# Mutating a minibinder against a HAD family hydrolase

The starting design is a 68-residue minibinder that lays its first helix against a HAD family hydrolase from Chloroflexota.

Target: MENVENIIISYDIDGTVIAGDPPGIITMNMIKRSKELGYIIGSASDRTITDQTQIWERNNIEMDFIVLKHTLPELVNKLKPRQGFHIGDTNMDEYYAKQAGLTFIDIINGDFEAFWESILSKSF

Starting design: QETRRQRRRRRARRAASDFHLALIRSGRIIDPADMEIGIYESPDGLGFNIELRQPDGRVFRATLRLRQ

In silico complex, binder last:
Amino acid sequence: MENVENIIISYDIDGTVIAGDPPGIITMNMIKRSKELGYIIGSASDRTITDQTQIWERNNIEMDFIVLKHTLPELVNKLKPRQGFHIGDTNMDEYYAKQAGLTFIDIINGDFEAFWESILSKSF
Amino acid sequence: QETRRQRRRRRARRAASDFHLALIRSGRIIDPADMEIGIYESPDGLGFNIELRQPDGRVFRATLRLRQ
């Protein structure tokens, strides 16, 4: 099992997380679990910072970062993670994840189940 | 009913994302940080109107037509 304290998981909201519009498949319990496991977690969305913050506060989730999607490269440069993932559903998620040097996890067309098993087992 | 709305919204978001990326790659959008993205159901209910508004007032428009 690897140490995950320097690994980030970035969540898009709309189309990705159950609280989004449209809702995605990632539940609030899944997000809480990733934080419990020791990952650095946050959101990177086209929603305003205020809207993102309200979603997490309503769901009792303490995010390590809340950013606009296009600022993912700046976030990664600041945090300097060993590795990281951005989960989303559109080409803009892929575009900014790649600009940031994050592995893009396509929740629609990718094998999300296999990815999530790797997160839970810390095996990647 | 709510599932159909969600599916239509998801398709519109994907189309807006594709349009946005095409504009970036063509050099038509300089600073995406300040761009406003609007996705509006068309008046006839058969699709969506997509608007990408730059801070200098330029607006890029696309129309998505949905079957059904």

Nothing here is measured; every structure and outcome is a computed prediction.

Early in the binder's helix, Arg5 pairs with target Asp21, while Gln6, Arg9 and Arg10 rest on target Pro22. Midway, binder Arg13 bridges target Asp12 and Asp89. Further along, binder Ser17, Asp18, His20, Leu21 and Ile24 meet target Thr90, Asn91, Met92 and Tyr95. All mutations are in the binder, and each design is built on and compared with the incumbent, the best design so far.

## Design 1: S17M, P32M

Ser17 hydrogen-bonds to target Thr90 and the backbone of Asn91 and Met92; loop residue Pro32 grazes target Tyr96. With both mutations, the binder is predicted to bind far less tightly. No reliable pose emerges, possibly because methionine is too large for position 17.

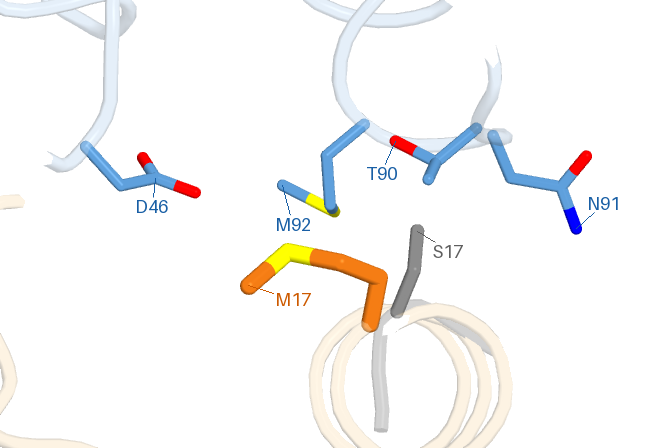
S17M overlaid on the earlier pose near target Thr90, Asn91 and Met92, with the old side chain gray, the new orange and target residues blue. These views use one predicted model apiece and draw its polar contacts as dashes; the text follows the consensus of the predictions, so the two can differ.

## Design 2: H20W, A33L

His20 rests on target Met92, and loop residue Ala33 on target His70. The modelled hold stays about the same, so the incumbent remains. Trp20 keeps Met92 and adds packing and a hydrogen bond with target Tyr96, while Leu33 moves to target Pro73. Hydrogen bonds are both gained and lost elsewhere, so the changes may cancel.

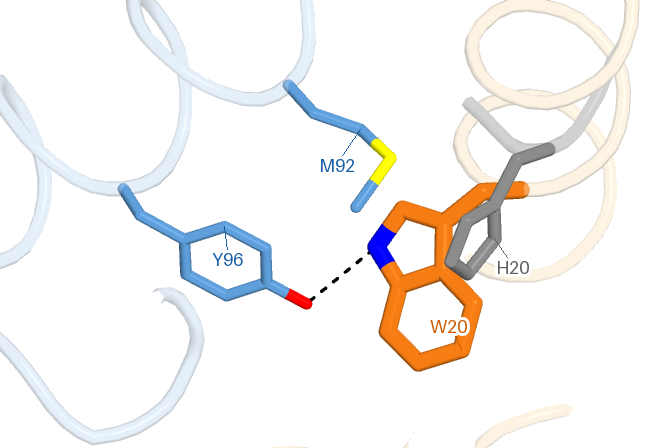
H20W beside target Met92 and Tyr96.

## Design 3: R5Y, R13P

Arg5 forms a salt bridge with target Asp21, and Arg13 with target Asp12 and Asp89. The mutations bring a large loss in predicted affinity. The binder cannot be placed reliably; removing both charges and putting proline inside a helix are plausible causes.

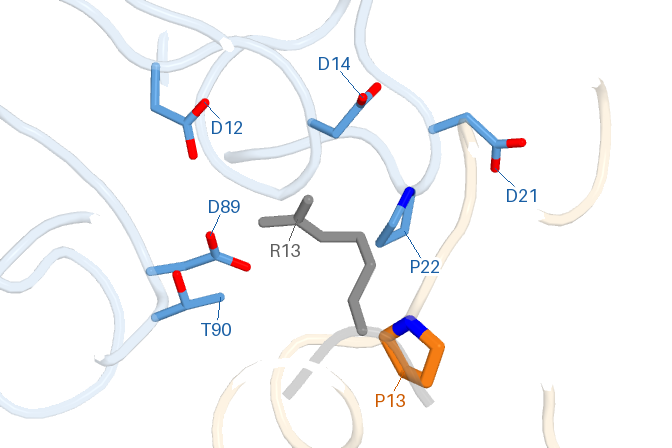
R13P overlaid on the earlier pose near target Asp12, Asp14 and Asp89.

## Design 4: R5Q, R14K, A33I

Arg5 pairs with target Asp21, Arg14 hydrogen-bonds to the target's Asp89 backbone, and Ala33 touches target His70. This design is expected to bind more loosely than the incumbent. Its pose is uncertain. Glutamine cannot keep the salt bridge, though no mutation is isolated here.

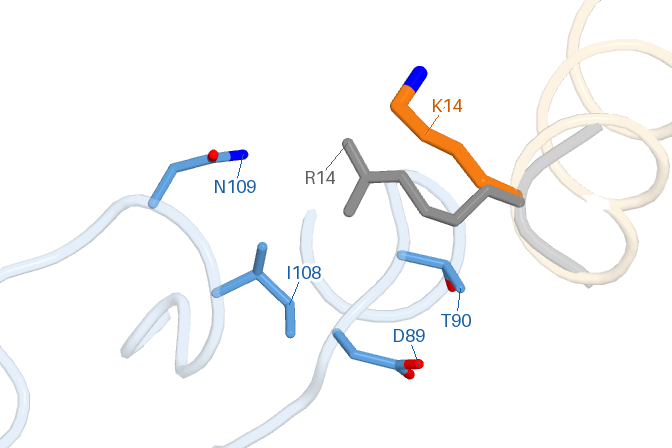
R14K near target Asp89, Thr90 and Ile108.

## Design 5: R9Y, S17H

Arg9 lies against target Pro22, and Ser17 against target Thr90 and Met92. With these mutations, predicted binding is far weaker. There is no dependable pose, but a ring at position 17 may crowd the target backbone.

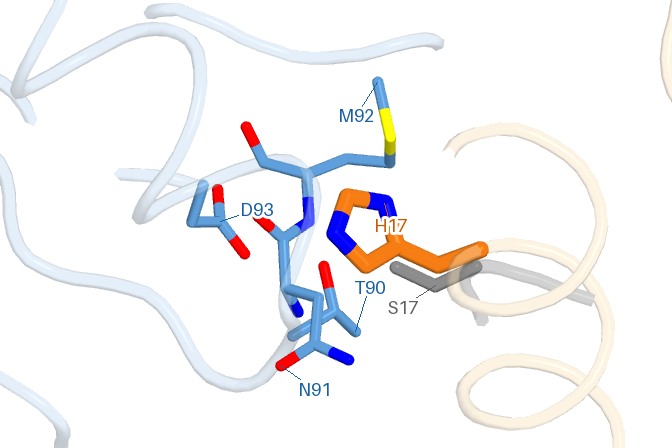
S17H overlaid on the earlier pose near target Thr90, Asn91 and Met92.

## Design 6: R10H, A33V

Arg10 contacts target Pro22, and Ala33 target His70. The computed grip is about unchanged, and the incumbent stays. His10 keeps Pro22 and adds target Gly15, while Val33 only brushes His70. Position 10 seems not to need arginine.

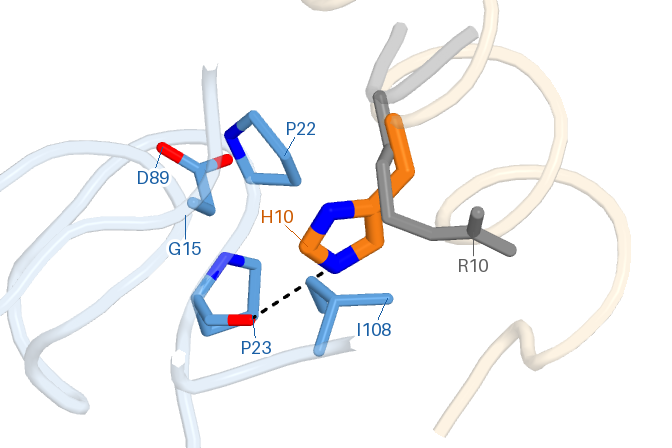
R10H beside target Gly15 and Pro22.

## Design 7: R14D, I24M

Arg14 bonds to the target's Asp89 backbone, and Ile24 covers target Met92 and Tyr95. Predicted affinity falls sharply. No trustworthy pose is found. Asp14 in the binder may repel target Asp89, although Met24 could also contribute.

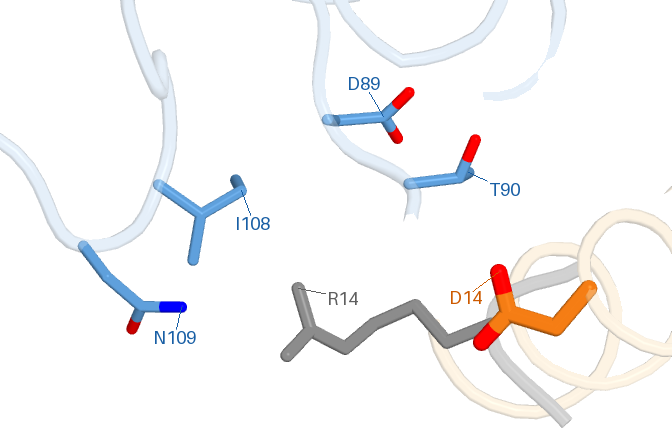
R14D near target Asp89, Thr90 and Ile108.

## Design 8: S17Y, I24M

Ser17 and Ile24 both touch target Met92, and also reach target Thr90 and Tyr95 respectively. The design is modelled as far looser than the incumbent. Its placement is unresolved, again consistent with too little room at position 17, though I24M confounds that reading.

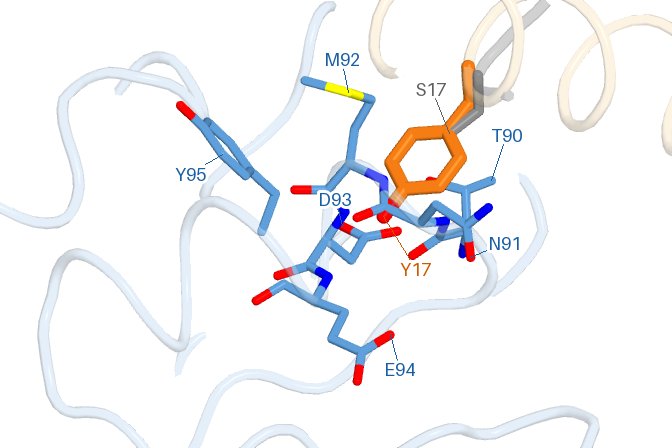
S17Y overlaid on the earlier pose near target Thr90, Met92 and Tyr95.

## Design 9: R5E, L21F

Arg5 pairs with target Asp21, and Leu21 nestles among target Asn91, Met92 and Tyr95. With both mutations, the binder is predicted to bind far less tightly. No clear pose results. Glu5 probably repels Asp21, and phenylalanine may fit the leucine's site poorly.

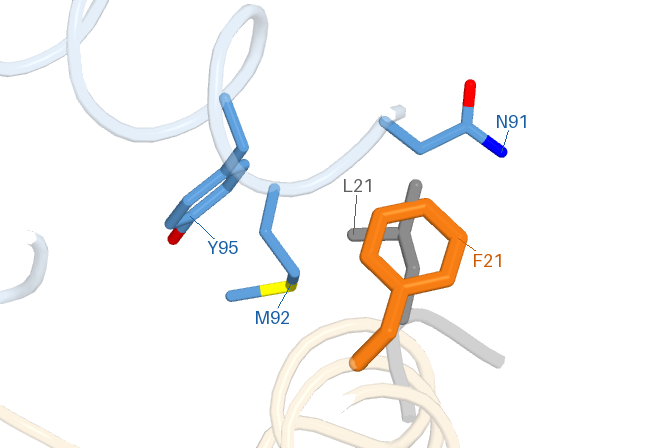
L21F near target Asn91, Met92 and Tyr95.

## Design 10: S17A, D34P

Ser17 hydrogen-bonds to target Thr90 and the adjoining backbone; loop residue Asp34 has no lasting target contact. The modelled hold tightens greatly, making this the incumbent. Ala17 sits against target Thr90 and Met92 without the hydrogen bonds, Pro34 meets target His70, and binder Arg14 loses its bond to Asp89. Alanine is small and favors helices, while proline may stiffen the loop and removes a negative charge from a binder facing an acidic site. Either could explain the gain.

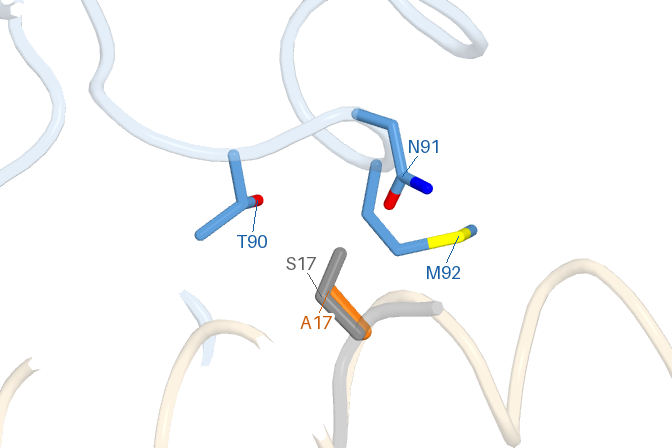
S17A beside target Thr90, Asn91 and Met92.

## Design 11: E2L, R14Q, L46S

Loop residues Glu2 and Leu46 make no stable target contact, and Arg14 now only skims target Thr90 and Ile108. The mutations give a gain in predicted affinity, and all are carried forward. Leu2 reaches target Pro23, Gln14 touches the target only lightly, and Ser46 stays clear. The new nonpolar contact is a plausible but unisolated cause.

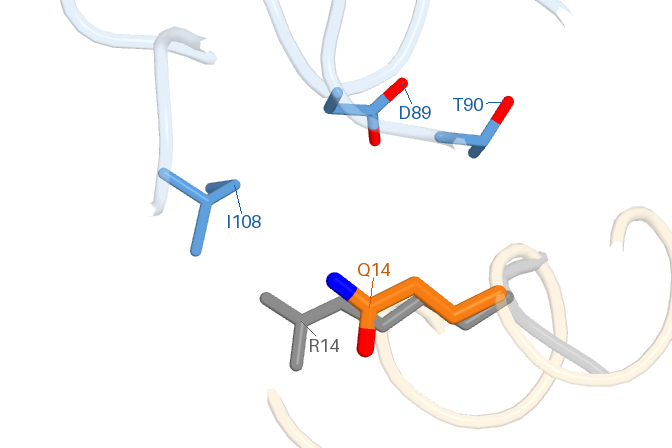
R14Q near target Asp89, Thr90 and Ile108.

## Design 12: R13I, P32M

Arg13 bridges target Asp12 and Asp89 and bonds to the target's Asp14 backbone; Pro32 now leans on target His70. Binding is expected to be far looser than the incumbent's. The pose is unreliable. Isoleucine cannot pair with the aspartates, which likely matters, though losing Pro32 may too.

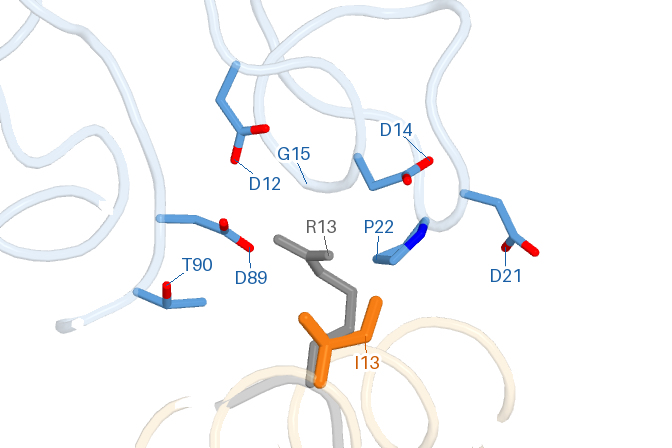
R13I overlaid on the earlier pose near target Asp12, Asp14 and Asp89.

## Design 13: D31P, Y40R

Loop residue Asp31 hydrogen-bonds to target Tyr95, Tyr96 and Gln99; Tyr40, on the first strand, has no persistent contact. With these mutations, the binder is predicted to bind more tightly and becomes the incumbent. Pro31 gives up the hydrogen bonds but still lies against Tyr95, and Arg40 stays off the interface. Contacts alone do not explain the gain; a stiffer loop or more positive net charge might.

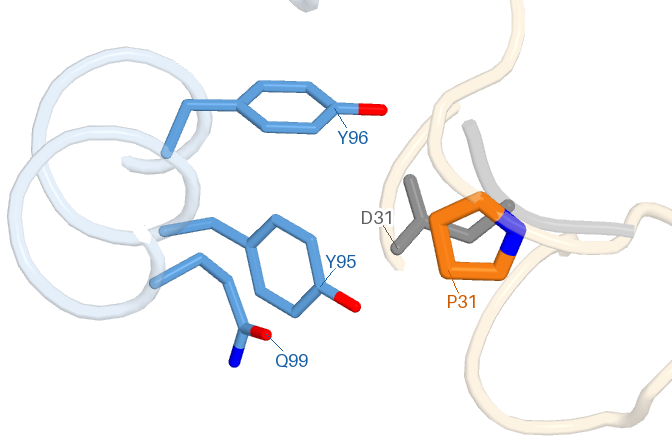
D31P beside target Tyr95, Tyr96 and Gln99.

## Design 14: R11A, H20W, R25E

His20 touches target Met92, while helix residues Arg11 and Arg25 have no regular target partner. The computed hold loosens greatly. Trp20 spreads over target Met92, Tyr95 and Tyr96, but binder Leu21 loses Met92 and Tyr95. Tryptophan may displace its neighbor, and the more negative charge may suit this acidic site poorly.

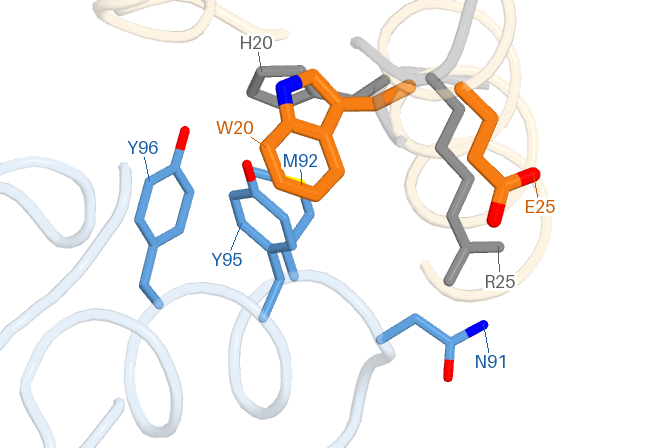
H20W and R25E with target Asn91, Met92, Tyr95 and Tyr96.

## Design 15: H20W, F48Y

His20 rests on target Met92; Phe48, on the second strand, lies outside the interface. The result is a loss in predicted affinity. Trp20 again covers Met92 and both tyrosines, while binder Leu21 loses Met92 and Leu2 loses target Pro22. The larger ring may disturb the helix's seating, though Tyr48 could act indirectly.

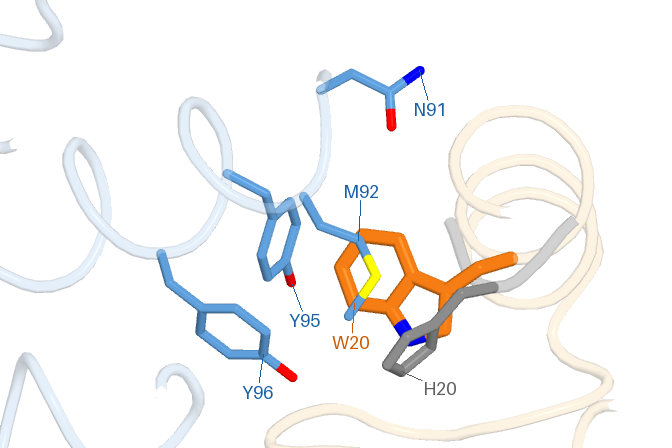
H20W beside target Asn91, Met92, Tyr95 and Tyr96.

## Design 16: H20W, I39L

His20 contacts target Met92, and strand residue Ile39 has no consistent target partner. The design is predicted to be far looser than the incumbent. Trp20 touches only Met92, which binder Ile37 now also reaches, and Leu39 stays clear. These contacts do not explain the loss.

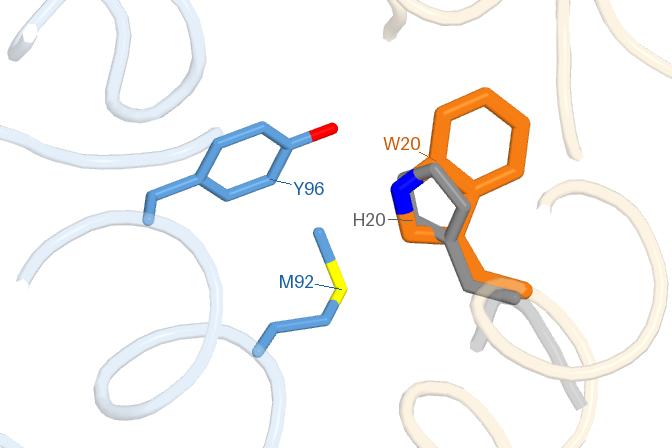
H20W near target Met92 and Tyr96.

## The resulting design

Design 13 is the best overall, carrying E2L, R14Q, S17A, D31P, D34P, Y40R and L46S. Its interface is confidently modelled, and its predicted binding is far better than the starting design's.

Final design: QLTRRQRRRRRARQAAADFHLALIRSGRIIPPAPMEIGIRESPDGSGFNIELRQPDGRVFRATLRLRQ

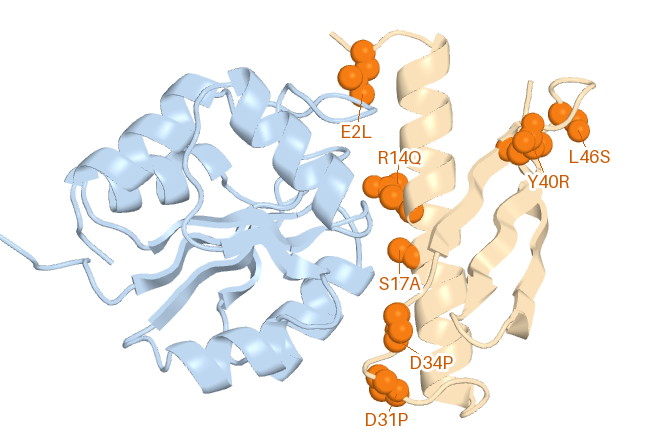
The final complex, with the target pale blue, the binder pale orange and mutated side chains as orange spheres.

## What this target wants

The predictions favor a helix that meets the target's acidic loops with arginines: Arg13 for target Asp12 and Asp89, and Arg5 and Arg9 for target Asp21. Nearby, binder Leu2 and Gln6 cover target Pro22 and Pro23.

Around target Met92 and Tyr95, they favor a small residue at binder position 17, alanine in the best design, alongside His20 and aliphatic Leu21 and Ile24, with Asp18 bonding to target Asn91. In the following loop, they favor prolines against target rings: Pro31 on Tyr95, and Pro32 and Pro34 on His70. Binder positions 10 and 33 tolerate some change, and 14 accepts glutamine.

The predictions disfavor designs that replace Arg5 or Arg13, put bulk at 17, or add acidic residues to the helix. Designs with Trp20 are at best neutral, even when it adds contacts. Because every mutation comes with others, these preferences remain inferences.